Tuning a nanobody against a cupin domain

The target is a cupin domain-containing protein, or possibly one domain of it, and the binder is a 115-residue nanobody.

Target sequence: MAFYRLFTGPDGQSHMEEYKPPNEMPATGLVFRKHEPGNFIDWHTAPRKQFLVTLEGEVEIGLGDGTVYRLGPGDMMLAEDLDGQGHTTRAVGEIPRVSIAIPVE

Starting nanobody: QVQLQESGGGLVQPGGSLRLSCAASGSVSSFAVTGWYRQPPGKQREWVATIFKSGRLGYADSVKGRFAISRDNAKNTVYLQMNDLKPEDTAVYYCNAKKGKSSSWGQGTQVTVSS

The two are predicted to dock like this:
């Protein structure tokens, strides 16, 4: 189980770091998502500060320097790269990626 | 594909100033980020400064307070004002602009800081 933070650095690029969330965070909603294998979202920024939790399947997060992070069931990512180059998102593996997005304050 | 051309490099004494220009063949206001990078002799290219589409600025720690990035949308040009230059600022300086998956680099301009 990995916890990541995805954010925009001063260079305008998205960066990934290990993250330890607080035990409690205010949230404003919960969004269930399902993407078939091979689904690809080209370069984009996070629409808002949100936790993403992968429940089934796998996703690859691509960064501007070519680095790729692969997240599977139980992995969590705080997405807050709200400007800059952003990242790519690709559902991978053989089964659909099932995830929840949790907007946080 | 947007073409970028750097200019303004040269030989300067320590403590001197130079202003680099990066002229774009297209609209600089449409880029998500535009930035300056440099490659010192025998080293890898390193980030120097960024201007976001919004106008937000970012600087590497090594140049904060000495360098200033700016943009003139009417002239489709991004500038790097370099003050209080030091020998370690010697490098080829490159302009880079990114919009979505597109990334464009200039050919570079040499800056040499030597007494």
């Amino acid at each position: 189980m990995a916890f990541y933070r995805l954010f925009t650095g001063p260079d305008g690029q998205s960066h990934m770091e290990e993250y330890k969330p607080p035990n409690e965070m205010p949230a404003t909603g919960l969004v269930f998502r399902k993407h078939e294998p091979g689904n690809f979202i080209d370069w984009h920024t996070a629409p808002r500060k949100q936790f993403l939790v992968t429940l089934e399947g796998e996703v690859e997060i691509g960064l501007g320097d070519g680095t790729v992070y692969r997240l599977g069931p139980g992995d969590m990512m705080l997405a807050e790269d709200l400007d800059g180059q952003g990242h790519t998102t690709r559902a991978v593996g053989e089964i659909p990626r099932v995830s929840i997005a949790i907007p946080v304050e | 594909q947007v073409q970028l051309q750097e200019s303004g490099g040269g030989l300067v004494q320590p403590g001197g100033s130079l202003r680099l220009s990066c002229a774009a063949s297209g609209s600089v206001s449409s880029f998500a980020v535009t930035g300056w990078y440099r490659q010192p002799p025998g080293k890898q290219r390193e980030w120097v400064a960024t201007i976001f589409k919004s106008g937000r600025l970012g600087y590497a720690d090594s140049v904060k307070g000495r360098f200033a990035i700016s943009r003139d949308n009417a002239k489709n040009t991004v500038y790097l004002q370099m003050n209080d230059l030091k020998p370690e600022d010697t490098a080829v300086y490159y302009c880079n602009a990114k919009k979505g998956k597109s990334s464009s680099w200039g050919q570079g301009t040499q800056v040499t800081v030597s007494s």

The starting site spans two stretches of the target, Thr8 to Gln13 and Asp83 to Gln85. Numbering runs sequentially along each chain, with no antibody scheme. All structures and binding effects here are computed by a model, not measured. Mutations are always in the nanobody, and each trial is compared with the current lead, initially the starting design.

1. Q: The binder's Val33, in CDR1, rests against target Gly12 and Gly84. What is the predicted verdict on V33G? A: Strongly detrimental. The model finds no reliable placement for the variant. Target glycines leave backbone exposed, and removing the valine side chain probably leaves that surface uncovered.

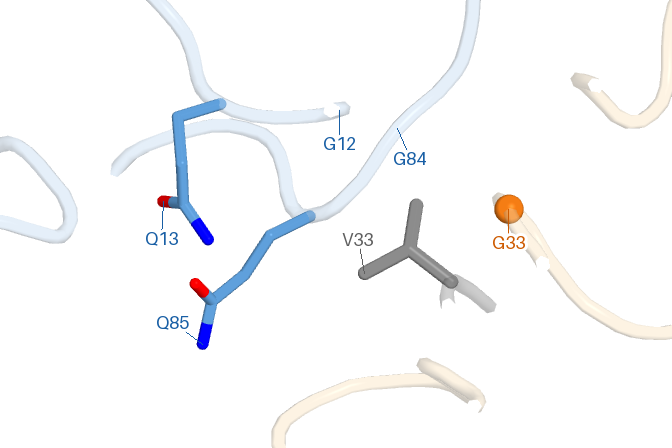
V33G near target Gly12 and Gly84, with the old side chain gray, the new one orange and target residues blue. Here and below, any dashes link polar atoms that lie close in one sampled model; some don't hold up in repeat predictions, and the text doesn't count them.

2. Q: Beside Val33, the binder's Ala32 grazes target Gly84. Is the A32I, V33P variant predicted to bind more strongly or more weakly? A: Much more weakly, with no dependable complex. Added bulk or proline's backbone constraint could disturb CDR1, but the two cannot be separated.

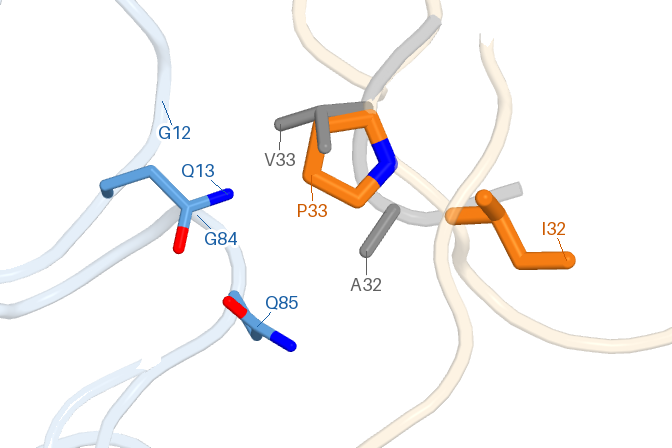
A32I and V33P with target Gly12, Gln13, Gly84 and Gln85.

3. Q: Lys101 in the binder's CDR3 only brushes target Asp42 and Trp43. Does K101G lose predicted affinity? A: No, it gains affinity and becomes the current lead. Gly101 lightly touches target Trp43 and Gln85. The contacts explain little, though glycine may let the loop settle more comfortably.

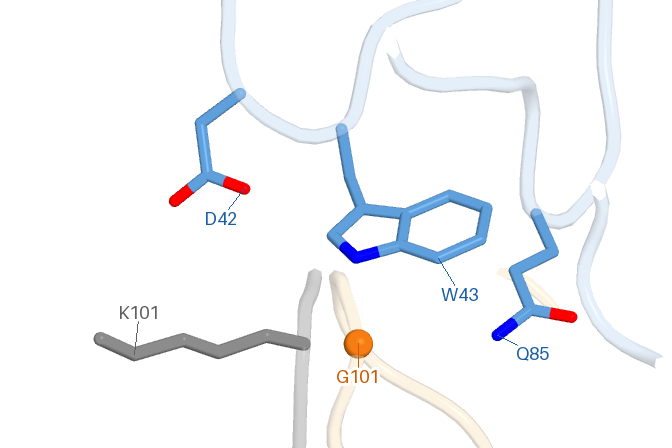
K101G with target Asp42, Trp43 and Gln85.

4. Q: The binder's Thr50, in CDR2, lies against target Asp11 and hydrogen-bonds to its backbone, while CDR3's Lys98 leans on target Gln13. Is T50S with K98P predicted to be favourable or unfavourable? A: Favourable, and both carry forward. Ser50 and Pro98 preserve those contacts. Binder Val33 now reaches target Gln85, and binder Gly100 trades its hydrogen bond to Gln85 for a backbone-to-backbone bond with target Gly64. Proline may reshape CDR3, but neither mutation can claim the credit alone.

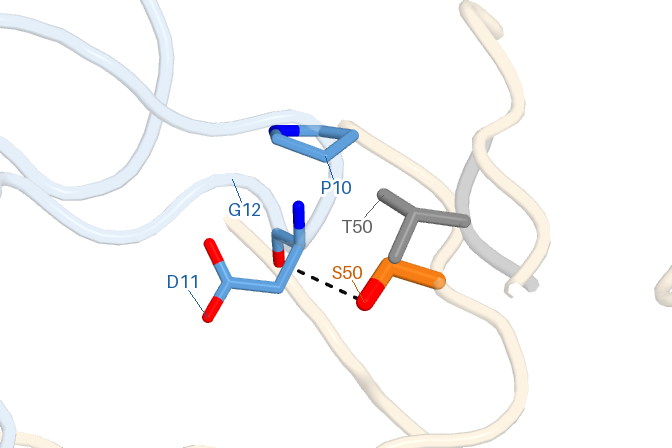
T50S with target Pro10, Asp11 and Gly12.

5. Q: The binder's Gly58, in CDR2, skims target Pro10, and Pro98 sits against target Gln13. After G58S and P98V, does the modelled binder attach better? A: No, far less well. Ser58 presses on Pro10 and Val98 switches to target Gln85, while binder Ser50 loses Asp11 and Val33 loses Gln85. Either mutation could be nudging the binder off these contacts.

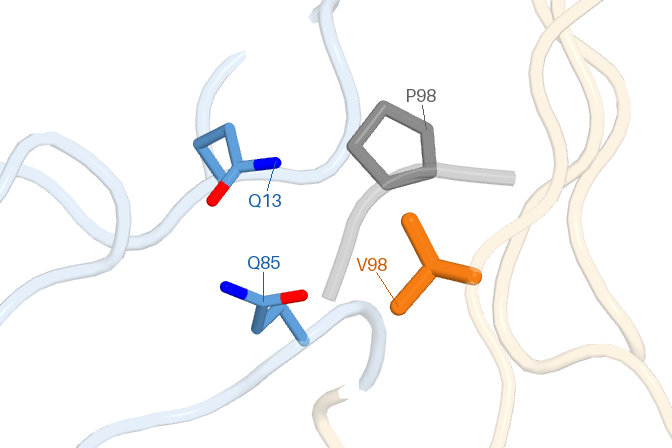
P98V with target Gln13 and Gln85, the old binder laid onto the new pose.

6. Q: The binder's Val33 covers target Gly12, Gly84 and Gln85, and CDR2's Arg56 forms a salt bridge with target Asp83. Should V33L and R56E go into affinity maturation? A: No, they severely undermine predicted binding. Leu33 contacts target Asp11, Gly12 and Gln13 instead, Glu56 puts negative charge near Asp83, and binder Gly100 loses its bond to Gly64. Repulsion and poorer fit are both plausible causes.

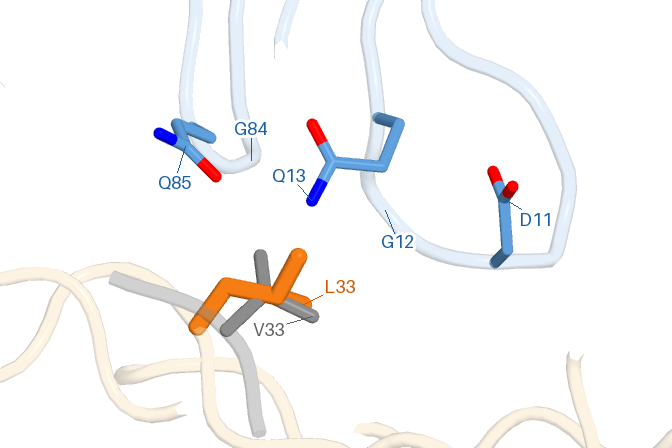
V33L with target Asp11, Gly12, Gln13, Gly84 and Gln85.

7. Q: The binder's Ser50 hydrogen-bonds to the backbone of target Asp11. What is the computed verdict on S50R? A: Strongly detrimental, with no trustworthy binding geometry. Arginine might seem a natural partner for aspartate, but this spot probably has room only for a small side chain.

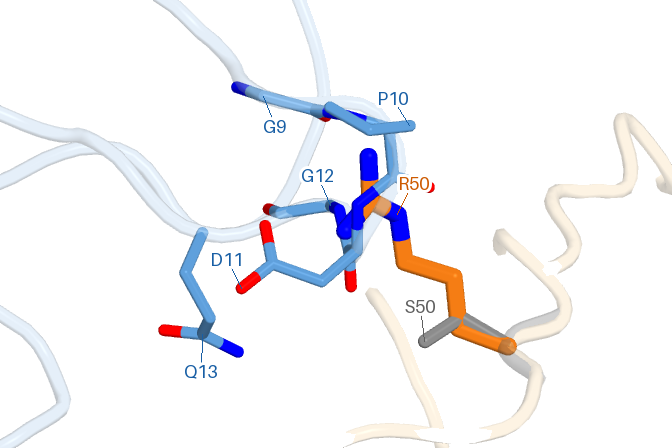
S50R laid onto the earlier pose, with target Gly9 through Gln13.

8. Q: The binder's Pro98 contacts target Gln13, and Gly100 bonds to the backbone of target Gly64. Is the P98G, G100S variant a stronger or weaker predicted binder? A: Neither, it is about on par, and the current lead stays. Gly98 just brushes target Gln85, and Ser100 grazes target Trp43. The contacts do not explain why this thinner interface does as well.

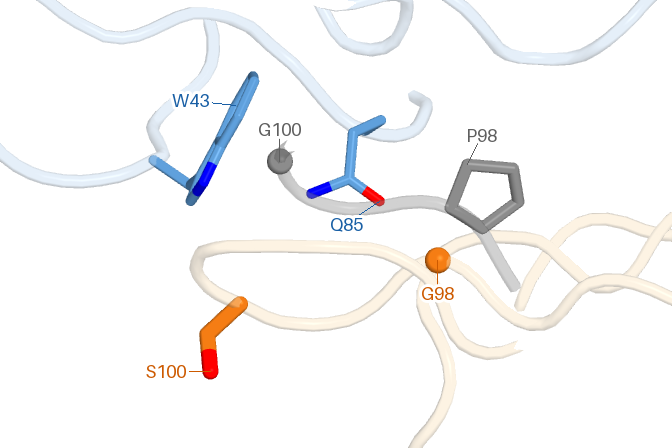
P98G and G100S with target Trp43 and Gln85, the old binder laid onto the new pose.

9. Q: In the binder's CDR2, Phe52 touches target Thr8, Gly12, Asp83 and Gly84, while Leu57 has no lasting contact. Do F52W and L57I cost predicted affinity? A: No, affinity rises, and both join the current lead. The binder shifts, with Trp52 lying over target Asp11 and Gly12 and Ile57 still making no steady contact. Framework Tyr37 gains a hydrogen bond to Asp11. Binder Pro98 gains contact with target Trp43 and a backbone hydrogen bond to Gln85, while Gly100 releases Gly64. The larger ring may drive this reseating, though it is not tested alone.

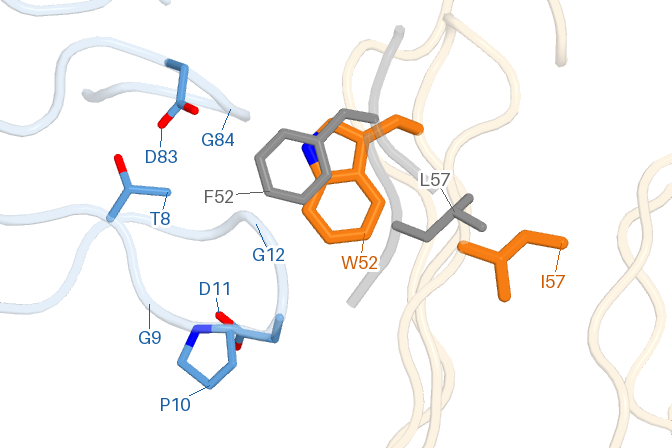
F52W and L57I with target Thr8 through Gly12, Asp83 and Gly84.

10. Q: The binder's Asn96 and Ser103, both in CDR3, hydrogen-bond to the backbone of target Gly64. Is N96V with S103A favourable for modelled binding? A: Very unfavourable, and no convincing complex emerges. Neither new side chain can hydrogen-bond, so removing both links together may unmoor this edge of the interface.

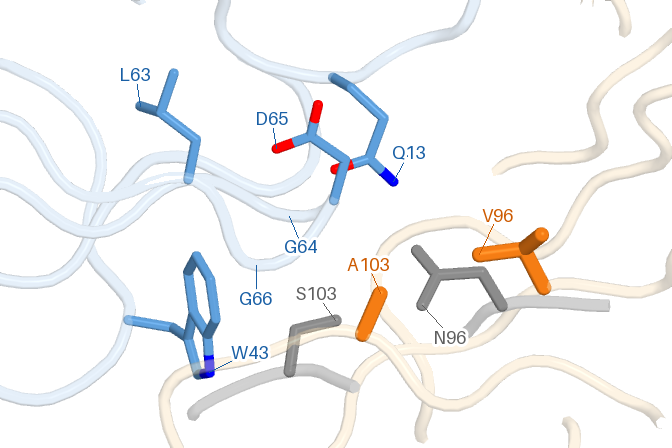
N96V and S103A near target Leu63, Gly64, Asp65 and Gly66.

11. Q: The binder's Ser103 nestles against target Gly64 as well as bonding to it. Is the binder expected to attach better after S103L? A: No, less well. Leu103 still touches Gly64 but lacks the hydrogen bond. Binder Tyr37 loses its bond to Asp11, and framework Trp105 loses its hold on target Asp65. A small hydroxyl-bearing residue seems to suit this exposed backbone better.

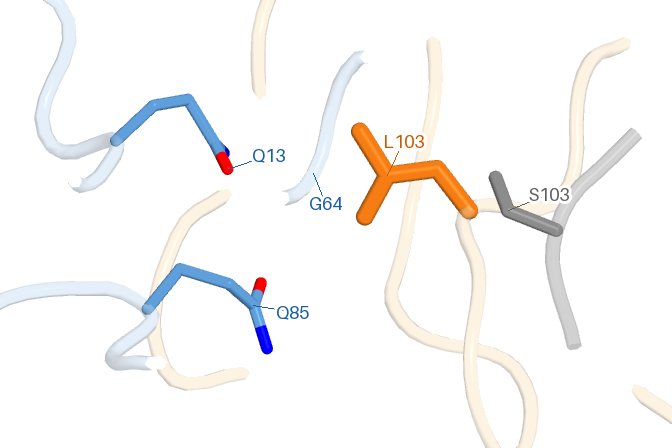
S103L with target Gln13, Gly64 and Gln85, the old binder laid onto the new pose.

12. Q: The binder's Pro98 now fits against target Trp43, Gly64 and Gln85, with a backbone hydrogen bond to Gln85. Should P98S go forward? A: No, predicted binding falls sharply, and the model cannot place the binder reliably. Proline's nonpolar ring probably suits the tryptophan it has met since the shift; the glycine tolerated here earlier came before that contact.

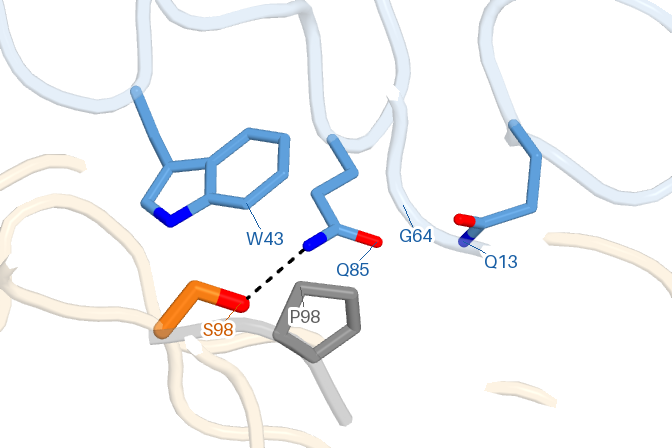
P98S with target Gln13, Trp43, Gly64 and Gln85.

13. Q: The binder's Val33 meets target Gly12, Gly84 and Gln85, and Ser50 holds Asp11. What is the predicted verdict on V33H with S50N? A: Strongly detrimental, leaving the binding geometry unresolved. Both replacements are larger, and either could crowd this close approach.

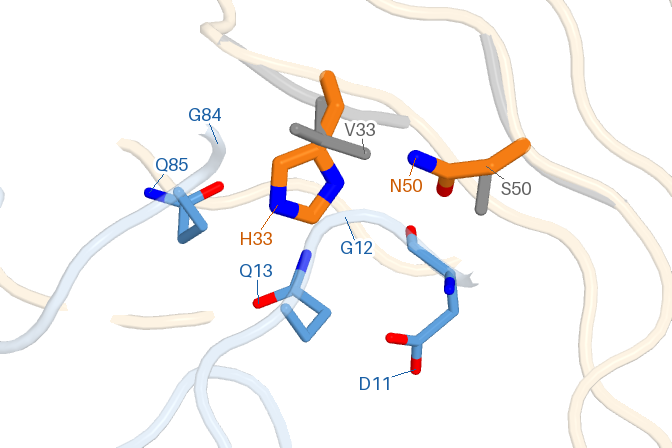
V33H and S50N laid onto the earlier pose, with target Asp11, Gly12, Gly84 and Gln85.

14. Q: The binder's Ser50 and Asn96 bond to the backbones of target Asp11 and Gly64, respectively. Is S50T with N96S predicted to be stronger or weaker? A: Much weaker. Thr50 keeps its bond, but Ser96 makes no lasting contact. Binder Ala32 loses Gln85, Pro98 loses Trp43, and Tyr37 loses its bond to Asp11. Since threonine served in earlier designs, shortening residue 96 is the likelier cause, though unproven.

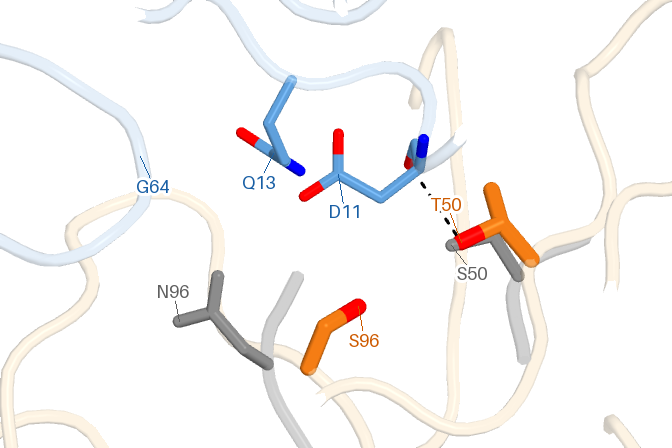
S50T and N96S with target Asp11, Gln13 and Gly64.

15. Q: The binder's Arg56 now only grazes target Asp83, while Asn96 bonds to Gly64. Does the R56K, N96L variant lose predicted affinity? A: No, it gains affinity and becomes the current lead. Lys56 has no steady contact, and Leu96 lightly touches target Gln13, Gly64 and Asp65. Binder Tyr37 settles against Asp11, and Pro98 against Gln13. Asn96's hydrogen bond thus looks dispensable, perhaps because leucine fills similar space, but credit stays with the pair.

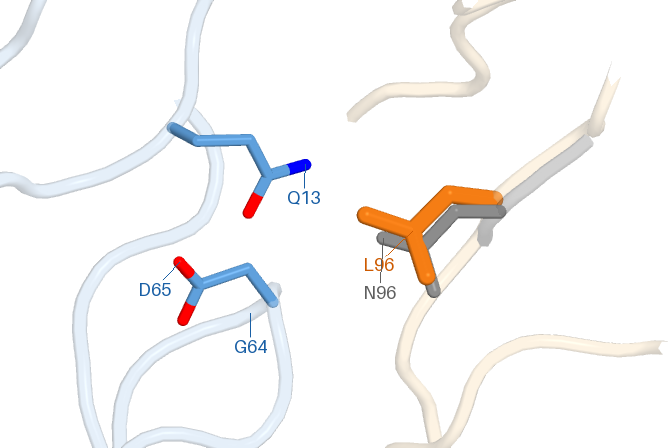
N96L with target Gln13, Gly64 and Asp65.

16. Q: The binder's Ser50 grips target Asp11, and Leu96 skims target Gln13, Gly64 and Asp65. Are S50Y and L96G computed to be favourable or unfavourable? A: Very unfavourable, with no credible complex. Tyrosine may crowd Asp11, glycine may leave a gap, or both.

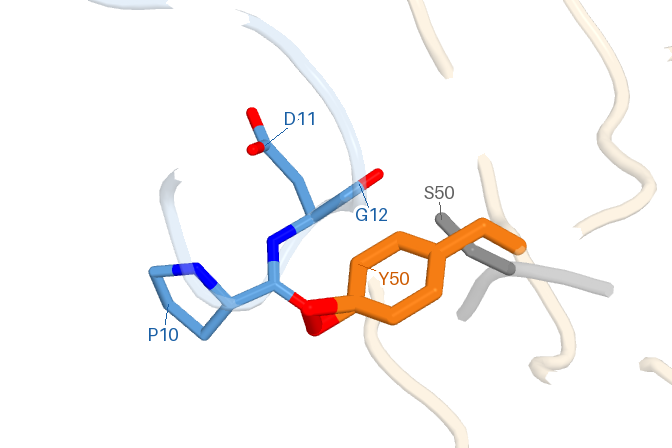
S50Y with target Pro10, Asp11 and Gly12.

The best design is the lead from trial 15, carrying T50S, F52W, R56K, L57I, N96L, K98P and K101G. It is predicted to bind far better than the start, and the model is confident in its interface.

Final nanobody: QVQLQESGGGLVQPGGSLRLSCAASGSVSSFAVTGWYRQPPGKQREWVASIWKSGKIGYADSVKGRFAISRDNAKNTVYLQMNDLKPEDTAVYYCLAPKGGSSSWGQGTQVTVSS

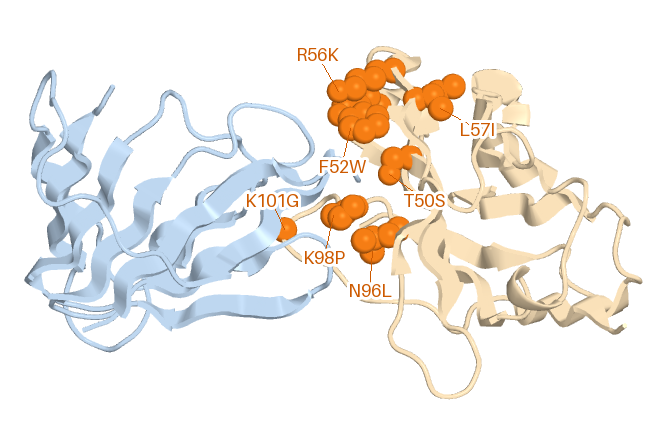
The final complex, with the target pale blue, the binder pale orange and side chains that differ from the start as orange spheres.

What does this target want? The predictions favour a close fit around its Pro10, Asp11 and Gly12, supplied by aromatic binder residues Tyr37, Trp47 and Trp52 and a small hydroxyl at position 50. They favour compact Val33 over target Gly12, Gly84 and Gln85, with Ala32 alongside, and Pro98 among target Gln13, Trp43, Gly64 and Gln85.

Exposed target backbone supplies further anchors: binder Gly101 bonds to Asp42 through its own backbone, while Ser103 and Trp105 bond to the backbones of Gly64 and Asp65. Binder position 96 appears to prefer the reach of leucine or asparagine, and the early salt bridge to target Asp83 looks unnecessary.

The predictions argue against bulk at binder position 50, glycine at 33, serine at 98 and leucine at 103. On evidence from paired mutations only, they also discourage other replacements of Val33, shorter side chains at 96 and negative charge at 56.